Mutations in a nanobody directed against ribosomal protein bL21

The target was large ribosomal subunit protein bL21 from the Parcubacteria group, possibly a single domain of it.

Target sequence: MLAVIKTGGKQYKVSPNDKIKIEKIDQEEGSEVVFEDVLLLDNEKEVLIGTPRVEGAKVVAKIIKQARYPKVMTYKFKPKKRYKLKQGHKQYYTEIQITEIKN

Starting nanobody, numbered sequentially rather than by an antibody scheme: QVQLQESGGGLVQAGGSLRLSCAASGSLSGLYANGWYRQAPGKEREFVAAIAWNDRITYADSVKGRFTISRDNAKNTVYLQMNSLKPEDTAVYYCAVLLLGGYFLIYWGQGTQVTVSS

Folding the sequences together gives this model.
């Protein structure tokens, strides 16, 4: 069982029980989230291609963690850098576990 | 960069047959599936048939037993044989190529008109 979902402007290839990091979703850890932007569904009998979505398809996941990536470091041999846009900026993400892929 | 060229559409009487072809060119790295879809005036595009990279075939219920999808990998061409055509099969038929490598990509053809008269 495989699906491709689109969320936060990015695509993710997912199967049941996968843990993935996605663009942040403002929901509490332990919450259930449902993705309806399913671009591809392969349930091992059928391959369904979205037009642009696979109608009726849903991917269900549980939010495991709301976190930040490690700090992004910039190179120091360019001393005239814009200070706060490049150095120390942290990116947030949501870690989810796929619980079910249904059509 | 995939380019799709459909052919074989036209006007046919009910009970007749047509064979659609879809020739693909360009980079097909990561080919996951080929598909046929159709769209009648005033309706949404609907699934007709698909053939996966491992030759799994799926048909819409409305065409089972009448339509056959096939693929010639040497020619990068997918076919849709349409037999026992009905007026309700009238639509623009689109082929699709699905690539799944680092990113999911769908390419669509321009469409070919199929008209089935009673």
């Amino acid at each position: 069982m495989l699906a491709v979902i689109k969320t936060g402007g990015k695509q993710y290839k997912v199967s049941p029980n996968d843990k993935i990091k996605i663009e942040k979703i403002d929901q509490e850890e332990g919450s259930e989230v449902v993705f309806e932007d399913v671009l591809l569904l392969d349930n091992e009998k059928e391959v369904l291609i979205g037009t642009p979505r696979v109608e009726g398809a849903k991917v269900v996941a549980k939010i495991i963690k709301q976190a930040r990536y490690p700090k992004v470091m910039t190179y120091k041999f360019k001393p005239k850098k814009r200070y706060k846009l490049k150095q120390g900026h942290k990116q947030y993400y949501t870690e989810i576990q796929i619980t079910e892929i249904k059509n | 960069q995939v380019q799709l060229q459909e052919s074989g559409g036209g006007l046919v009487q009910a009970g007749g047959s047509l064979r659609l072809s879809c020739a693909a060119s360009g980079s097909l790295s990561g080919l996951y599936a080929n598909g046929w879809y159709r769209q009648a005036p005033g309706k949404e595009r609907e699934f007709v048939a698909a053939i996966a990279w491992n030759d799994r075939i799926t048909y819409a219920d409305s065409v089972k037993g009448r339509f056959t999808i096939s693929r010639d990998n040497a020619k990068n061409t997918v076919y849709l044989q349409m037999n026992s055509l009905k007026p309700e099969d009238t639509a623009v038929y689109y082929c699709a190529v699905l690539l799944l490598g680092g990113y999911f990509l769908i390419y669509w053809g321009q469409g070919t008109q199929v008209t089935v008269s009673s």

All structures, and the effect of every mutation, were predicted computationally rather than measured.

The first variant, I106L in the binder's CDR3, was predicted to leave the stability of the complex about unchanged. Leucine packed against target I49, which isoleucine had only grazed, but this closer hydrophobic contact brought no evident gain. The starting sequence remained the best design so far.

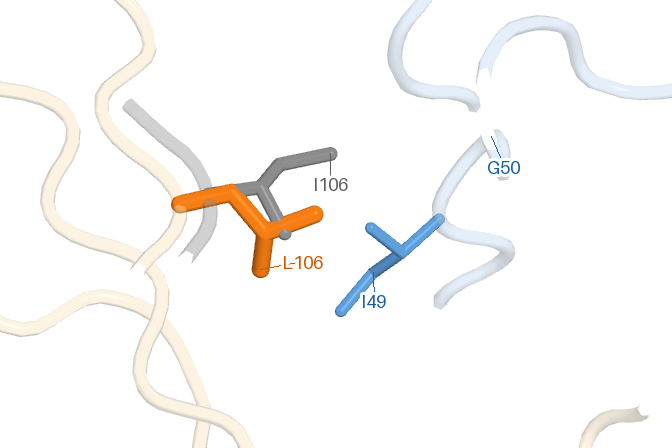
I106L beside target I49 and G50, with the old side chain in gray, the new one in orange and target residues in blue. In every panel, a dashed line is a polar contact in that particular model; some don't hold up in repeat predictions, and the text doesn't count them.

R56N, in CDR2, also had little predicted effect and was not kept. Arginine had formed a salt bridge with target D42 and rested against target E44. Asparagine instead hydrogen-bonded to the E44 backbone, so the salt bridge appeared to be replaceable.

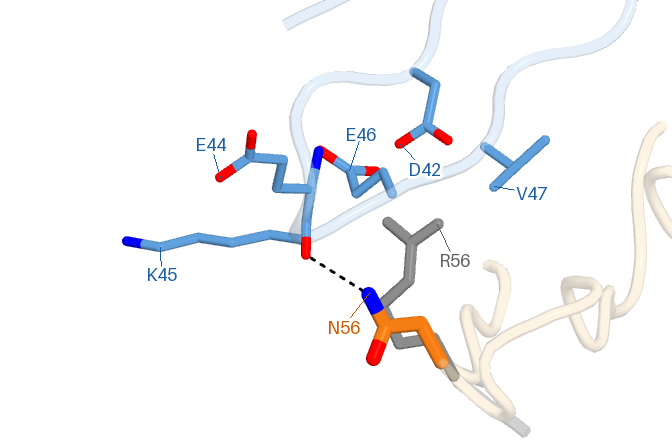
R56N with target D42, E44, K45, E46 and V47.

The CDR3 mutation L98Q was predicted to destabilize the complex and was discarded. Leucine had packed against target I49, whereas the glutamine variant could not be placed reliably on the target. A polar amide probably suited this hydrophobic spot poorly.

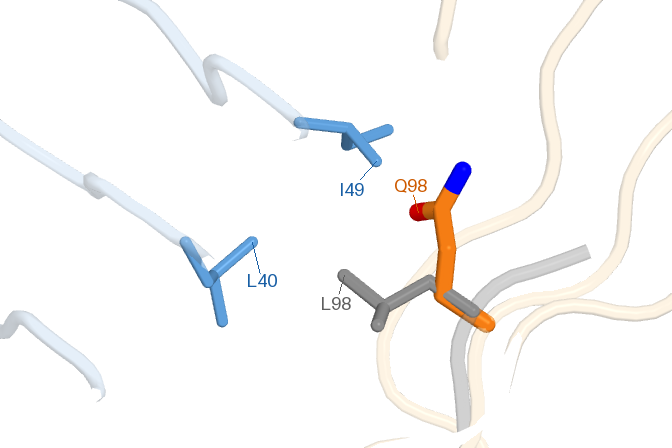
L98Q with target L40 and I49.

For W53S, in CDR2, the prediction was a large stabilization, and this became the best design so far. Neither tryptophan nor serine made a consistent target contact. Elsewhere, binder framework residue Y37 gained a hydrogen bond to the backbone of target V47, and binder F47 came to lie against target E46 and V47, while contacts of binder Y32, Y37 and R56 with target V47, T51 and E44, respectively, were lost. Removing the bulky ring may have let the nanobody settle differently, an indirect effect.

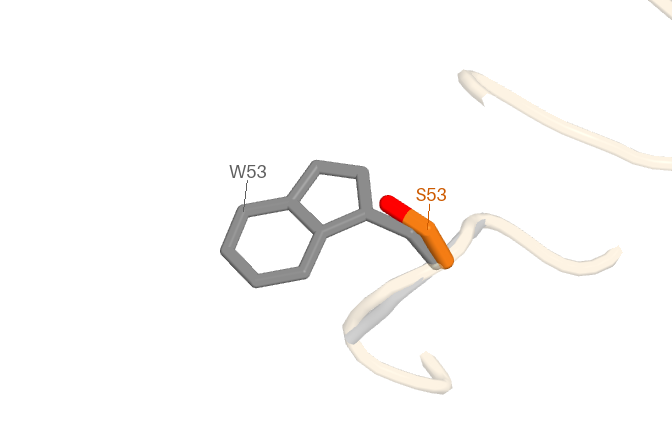
W53S, with the old binder laid onto the new pose and no target residue close enough to draw.

Adding Y103E in CDR3 was predicted to stabilize the complex further, and it was carried forward. Glutamate lay against target Q11 as tyrosine had, so the contacts did not explain the gain.

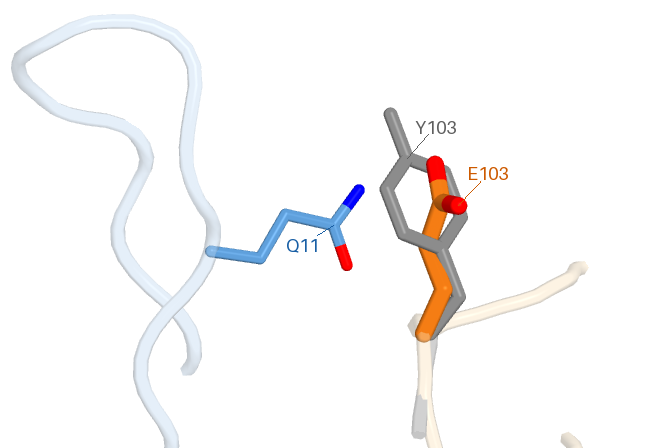
Y103E with target Q11.

Y32I/Y59R, spanning CDR1 and CDR2, destabilized the modelled complex and was dropped. Binder Y32 had packed against target L2, L40 and D42 and hydrogen-bonded to D42. Isoleucine, shorter and without a hydroxyl, merely brushed target L2, V4 and K13. Binder position 59 skimmed target K45 with either side chain. Losing Y32 seemed the likelier cause, although the mutations were not separated.

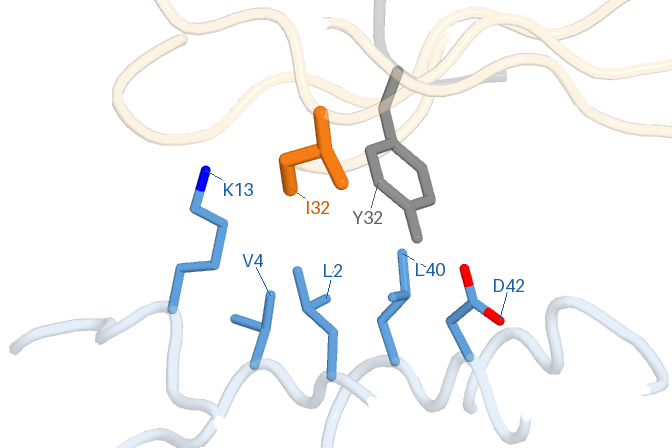
Y32I with target L2, V4, K13, L40 and D42.

A large destabilization was predicted for Y32D/R56N, which was also set aside. No dependable binding arrangement emerged, so the new contacts could not be read. Because R56N alone had been tolerated in the starting design, suspicion fell on Y32D, which removed a ring from the target's leucines and could have put a negative charge near target D42.

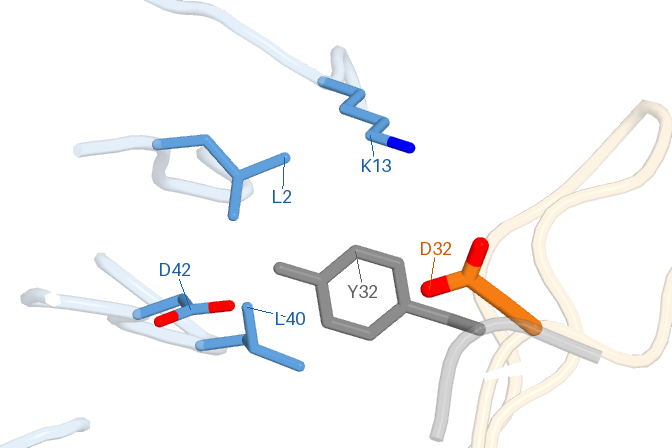
Y32D with target L2, K13, L40 and D42.

The CDR3 pair L98F/F104H was predicted to destabilize the complex greatly and was not retained. Binder F104 had covered target V4, L39 and L40, with a backbone hydrogen bond to target Q11, but the more polar histidine held no lasting contact. At binder position 98, phenylalanine met target L40 instead of I49. Either change could have disrupted the hydrophobic packing.

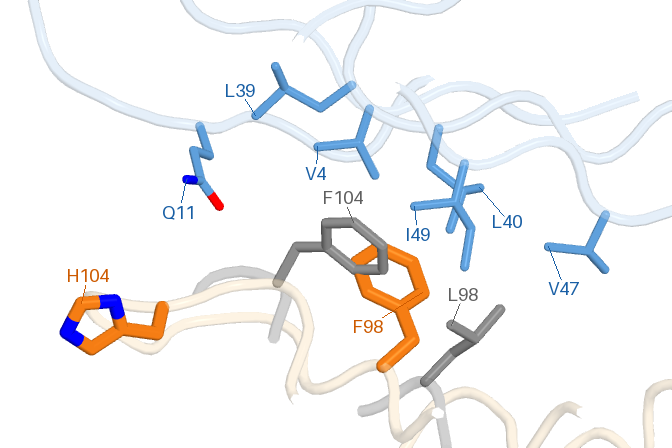
L98F/F104H with target V4, Q11, L39, L40, V47 and I49.

With T58S in CDR2, predicted stability hardly moved, and threonine was kept. Serine preserved the packing on target K45 and added a hydrogen bond to the backbone of target E44. An extra bond to this loop was apparently worth little.

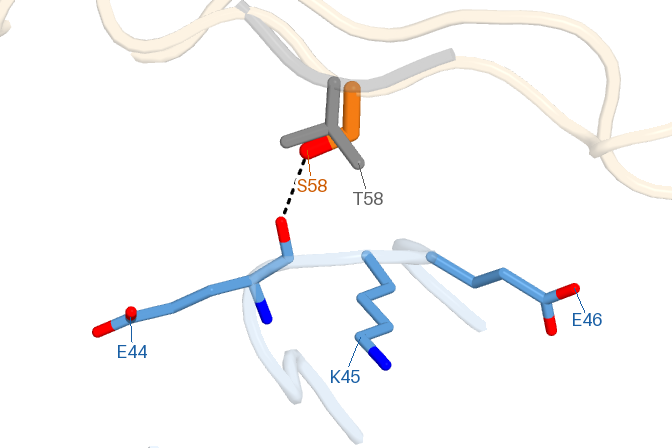
T58S with target E44, K45 and E46.

R56Y neither stabilized nor destabilized the predicted complex appreciably and was not adopted. Tyrosine gave up the salt bridge to target D42 and made only glancing contact with target E44, again suggesting that this charge pair contributed little.

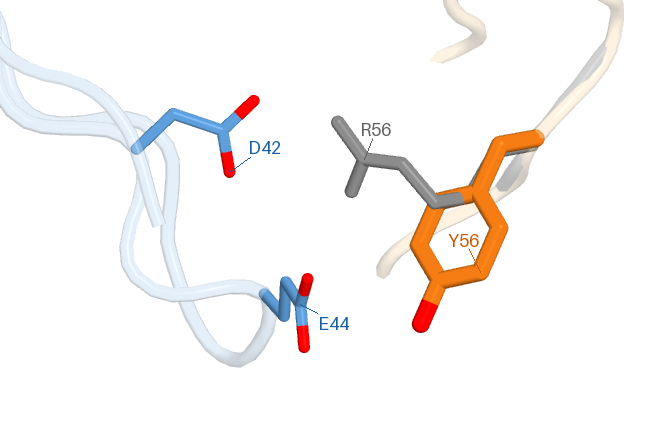
R56Y with target D42 and E44.

Y59S/L100D, in CDR2 and CDR3, was predicted to destabilize the complex and was discarded. Binder position 59 stayed marginal to target K45. Binder L100 had packed against target V4 and K13, whereas aspartate formed a salt bridge with K13 and no longer covered V4. Binder Y32 also lost its packing on target L2 and L40. The new charge pair probably failed to repay the lost nonpolar contact, though two residues had changed.

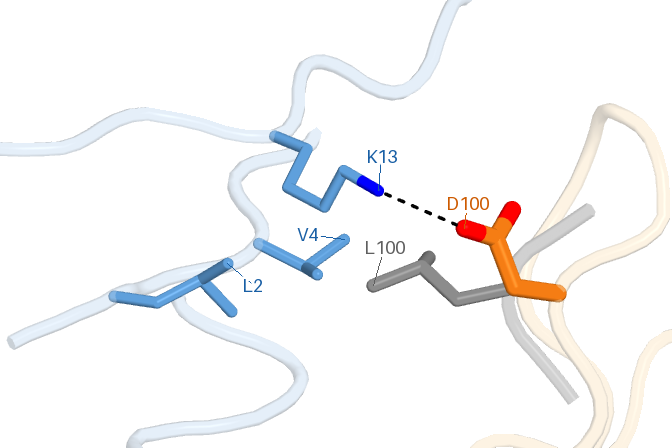
L100D with target L2, V4 and K13.

The CDR3 mutation F104L stabilized the predicted complex, giving a new best design so far. Leucine retained the backbone hydrogen bond to target Q11 and the packing on target L39 and L40, though not on V4, and binder L98 now reached target L40 as well. A smaller but still hydrophobic side chain may have let the loop sit more snugly on this strand surface.

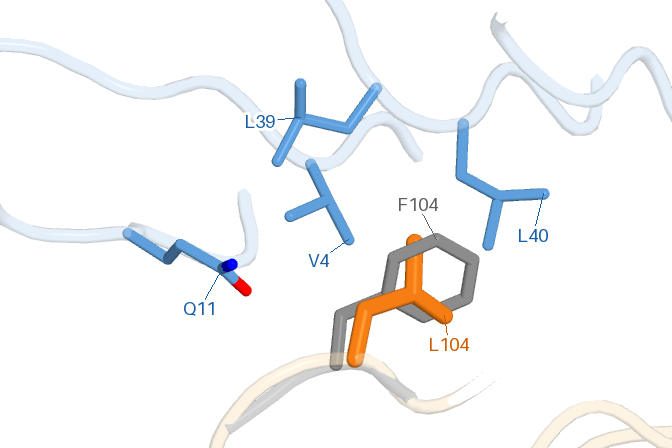
F104L with target V4, Q11, L39 and L40.

At the same position, L104T was predicted to destabilize the complex severely, so leucine stayed. Threonine kept neither the packing on target L39 and L40 nor the backbone bond to Q11. Binder Y32, L100 and E103 lost contacts with target L40, V4 and Q11, respectively. Threonine was probably too short and polar to anchor the loop, consistent with the loss of contact seen for histidine.

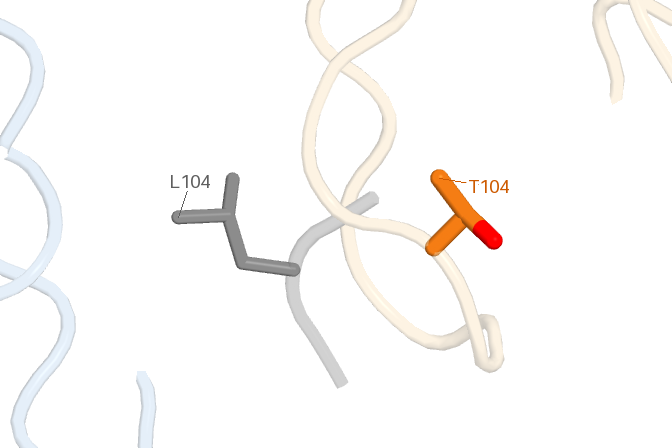
L104T, with the old binder laid onto the new pose and no target residue close enough to draw.

R56N, applied to the current sequence, made no appreciable difference to predicted stability and was not kept. This time asparagine replaced the salt bridge to target D42 with no persistent contact at all. That tolerance further implicated Y32D in the earlier double variant.

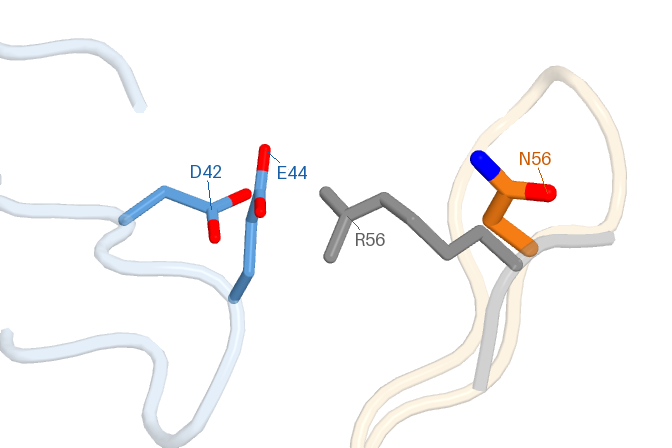
R56N with target D42 and E44.

A50N/I106G, in CDR2 and CDR3, greatly destabilized the modelled complex and was dropped. Alanine had packed against target V47, and asparagine hydrogen-bonded to its backbone instead, while glycine lost isoleucine's contact with target I49. The nanobody shifted, and binder Y37 lost both its bond to the V47 backbone and its packing on I49. Crowding at position 50, or a gap and added flexibility at 106, could have been responsible.

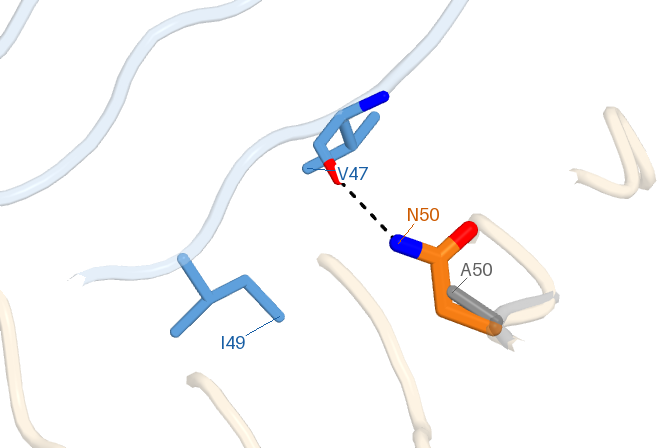
A50N with target V47 and I49, the old binder laid onto the new pose.

Y59S alone left the predicted complex about as stable as before and was not adopted. Like tyrosine, serine scarcely reached target K45. This pointed to L100D as the costly half of Y59S/L100D, although F104L had since been added.

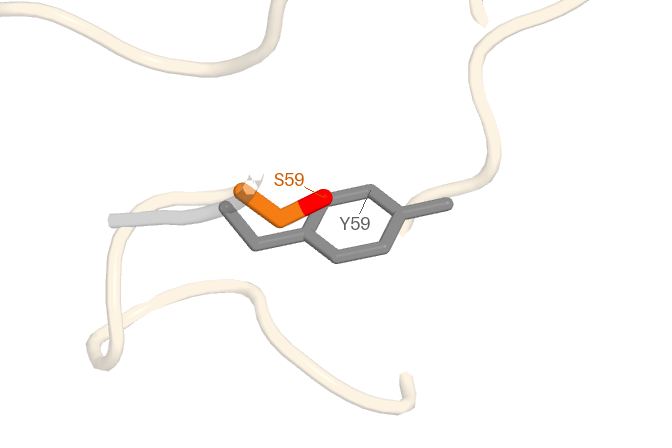
Y59S, with no target residue close enough to draw.

T58I/L98I, in CDR2 and CDR3, was predicted to stabilize the complex and was kept. Binder I58 packed against target E44 as well as K45, plausibly along the nonpolar portions of their side chains. Binder I98 preserved leucine's contacts with target L40 and I49. Neither mutation was tested alone, so the gain could not be assigned.

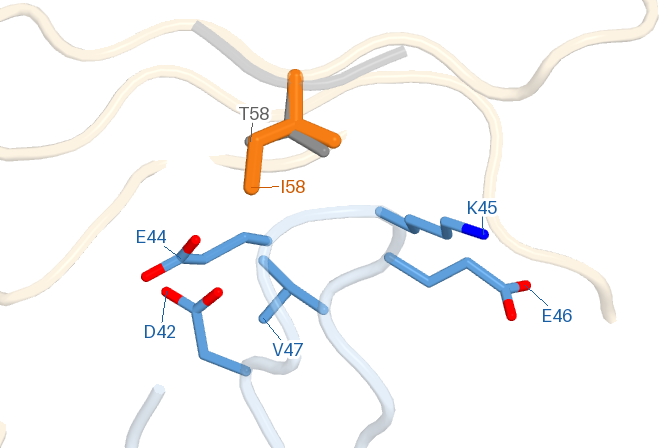
T58I with target D42, E44, K45, E46 and V47.

The best design overall carried W53S/T58I/L98I/Y103E/F104L. Its interface was predicted with confidence, and its complex was predicted to be far more stable than the starting one.

Final sequence: QVQLQESGGGLVQAGGSLRLSCAASGSLSGLYANGWYRQAPGKEREFVAAIASNDRIIYADSVKGRFTISRDNAKNTVYLQMNSLKPEDTAVYYCAVILLGGELLIYWGQGTQVTVSS

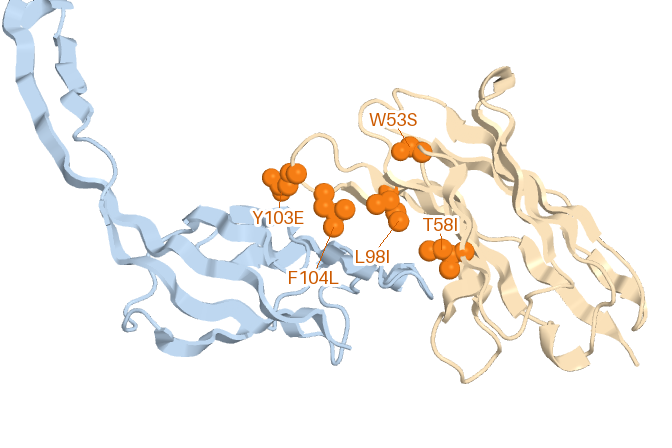
The final complex, with the target in pale blue, the binder in pale orange and side chains that differ from the start as orange spheres.

Overall, the predictions favored hydrophobic coverage of the target's strand residues L2, V4, L39, L40, V47 and I49. In the binder, this meant leucine at 104, with its backbone bonded to target Q11, leucine or isoleucine at 98 and 106, and leucine at 100. Tyrosine suited binder position 32, where it combined packing with a hydrogen bond to target D42, while binder Y37, F47 and A50 met the target around V47. The predictions also favored serine over tryptophan at binder position 53, glutamate at 103 and, together with I98, isoleucine at 58, whereas 56 and 59 tolerated substitution. They disfavored variants that put polar, charged or very small residues in place of the binder's hydrophobic contacts, even when a new salt bridge or hydrogen bond formed.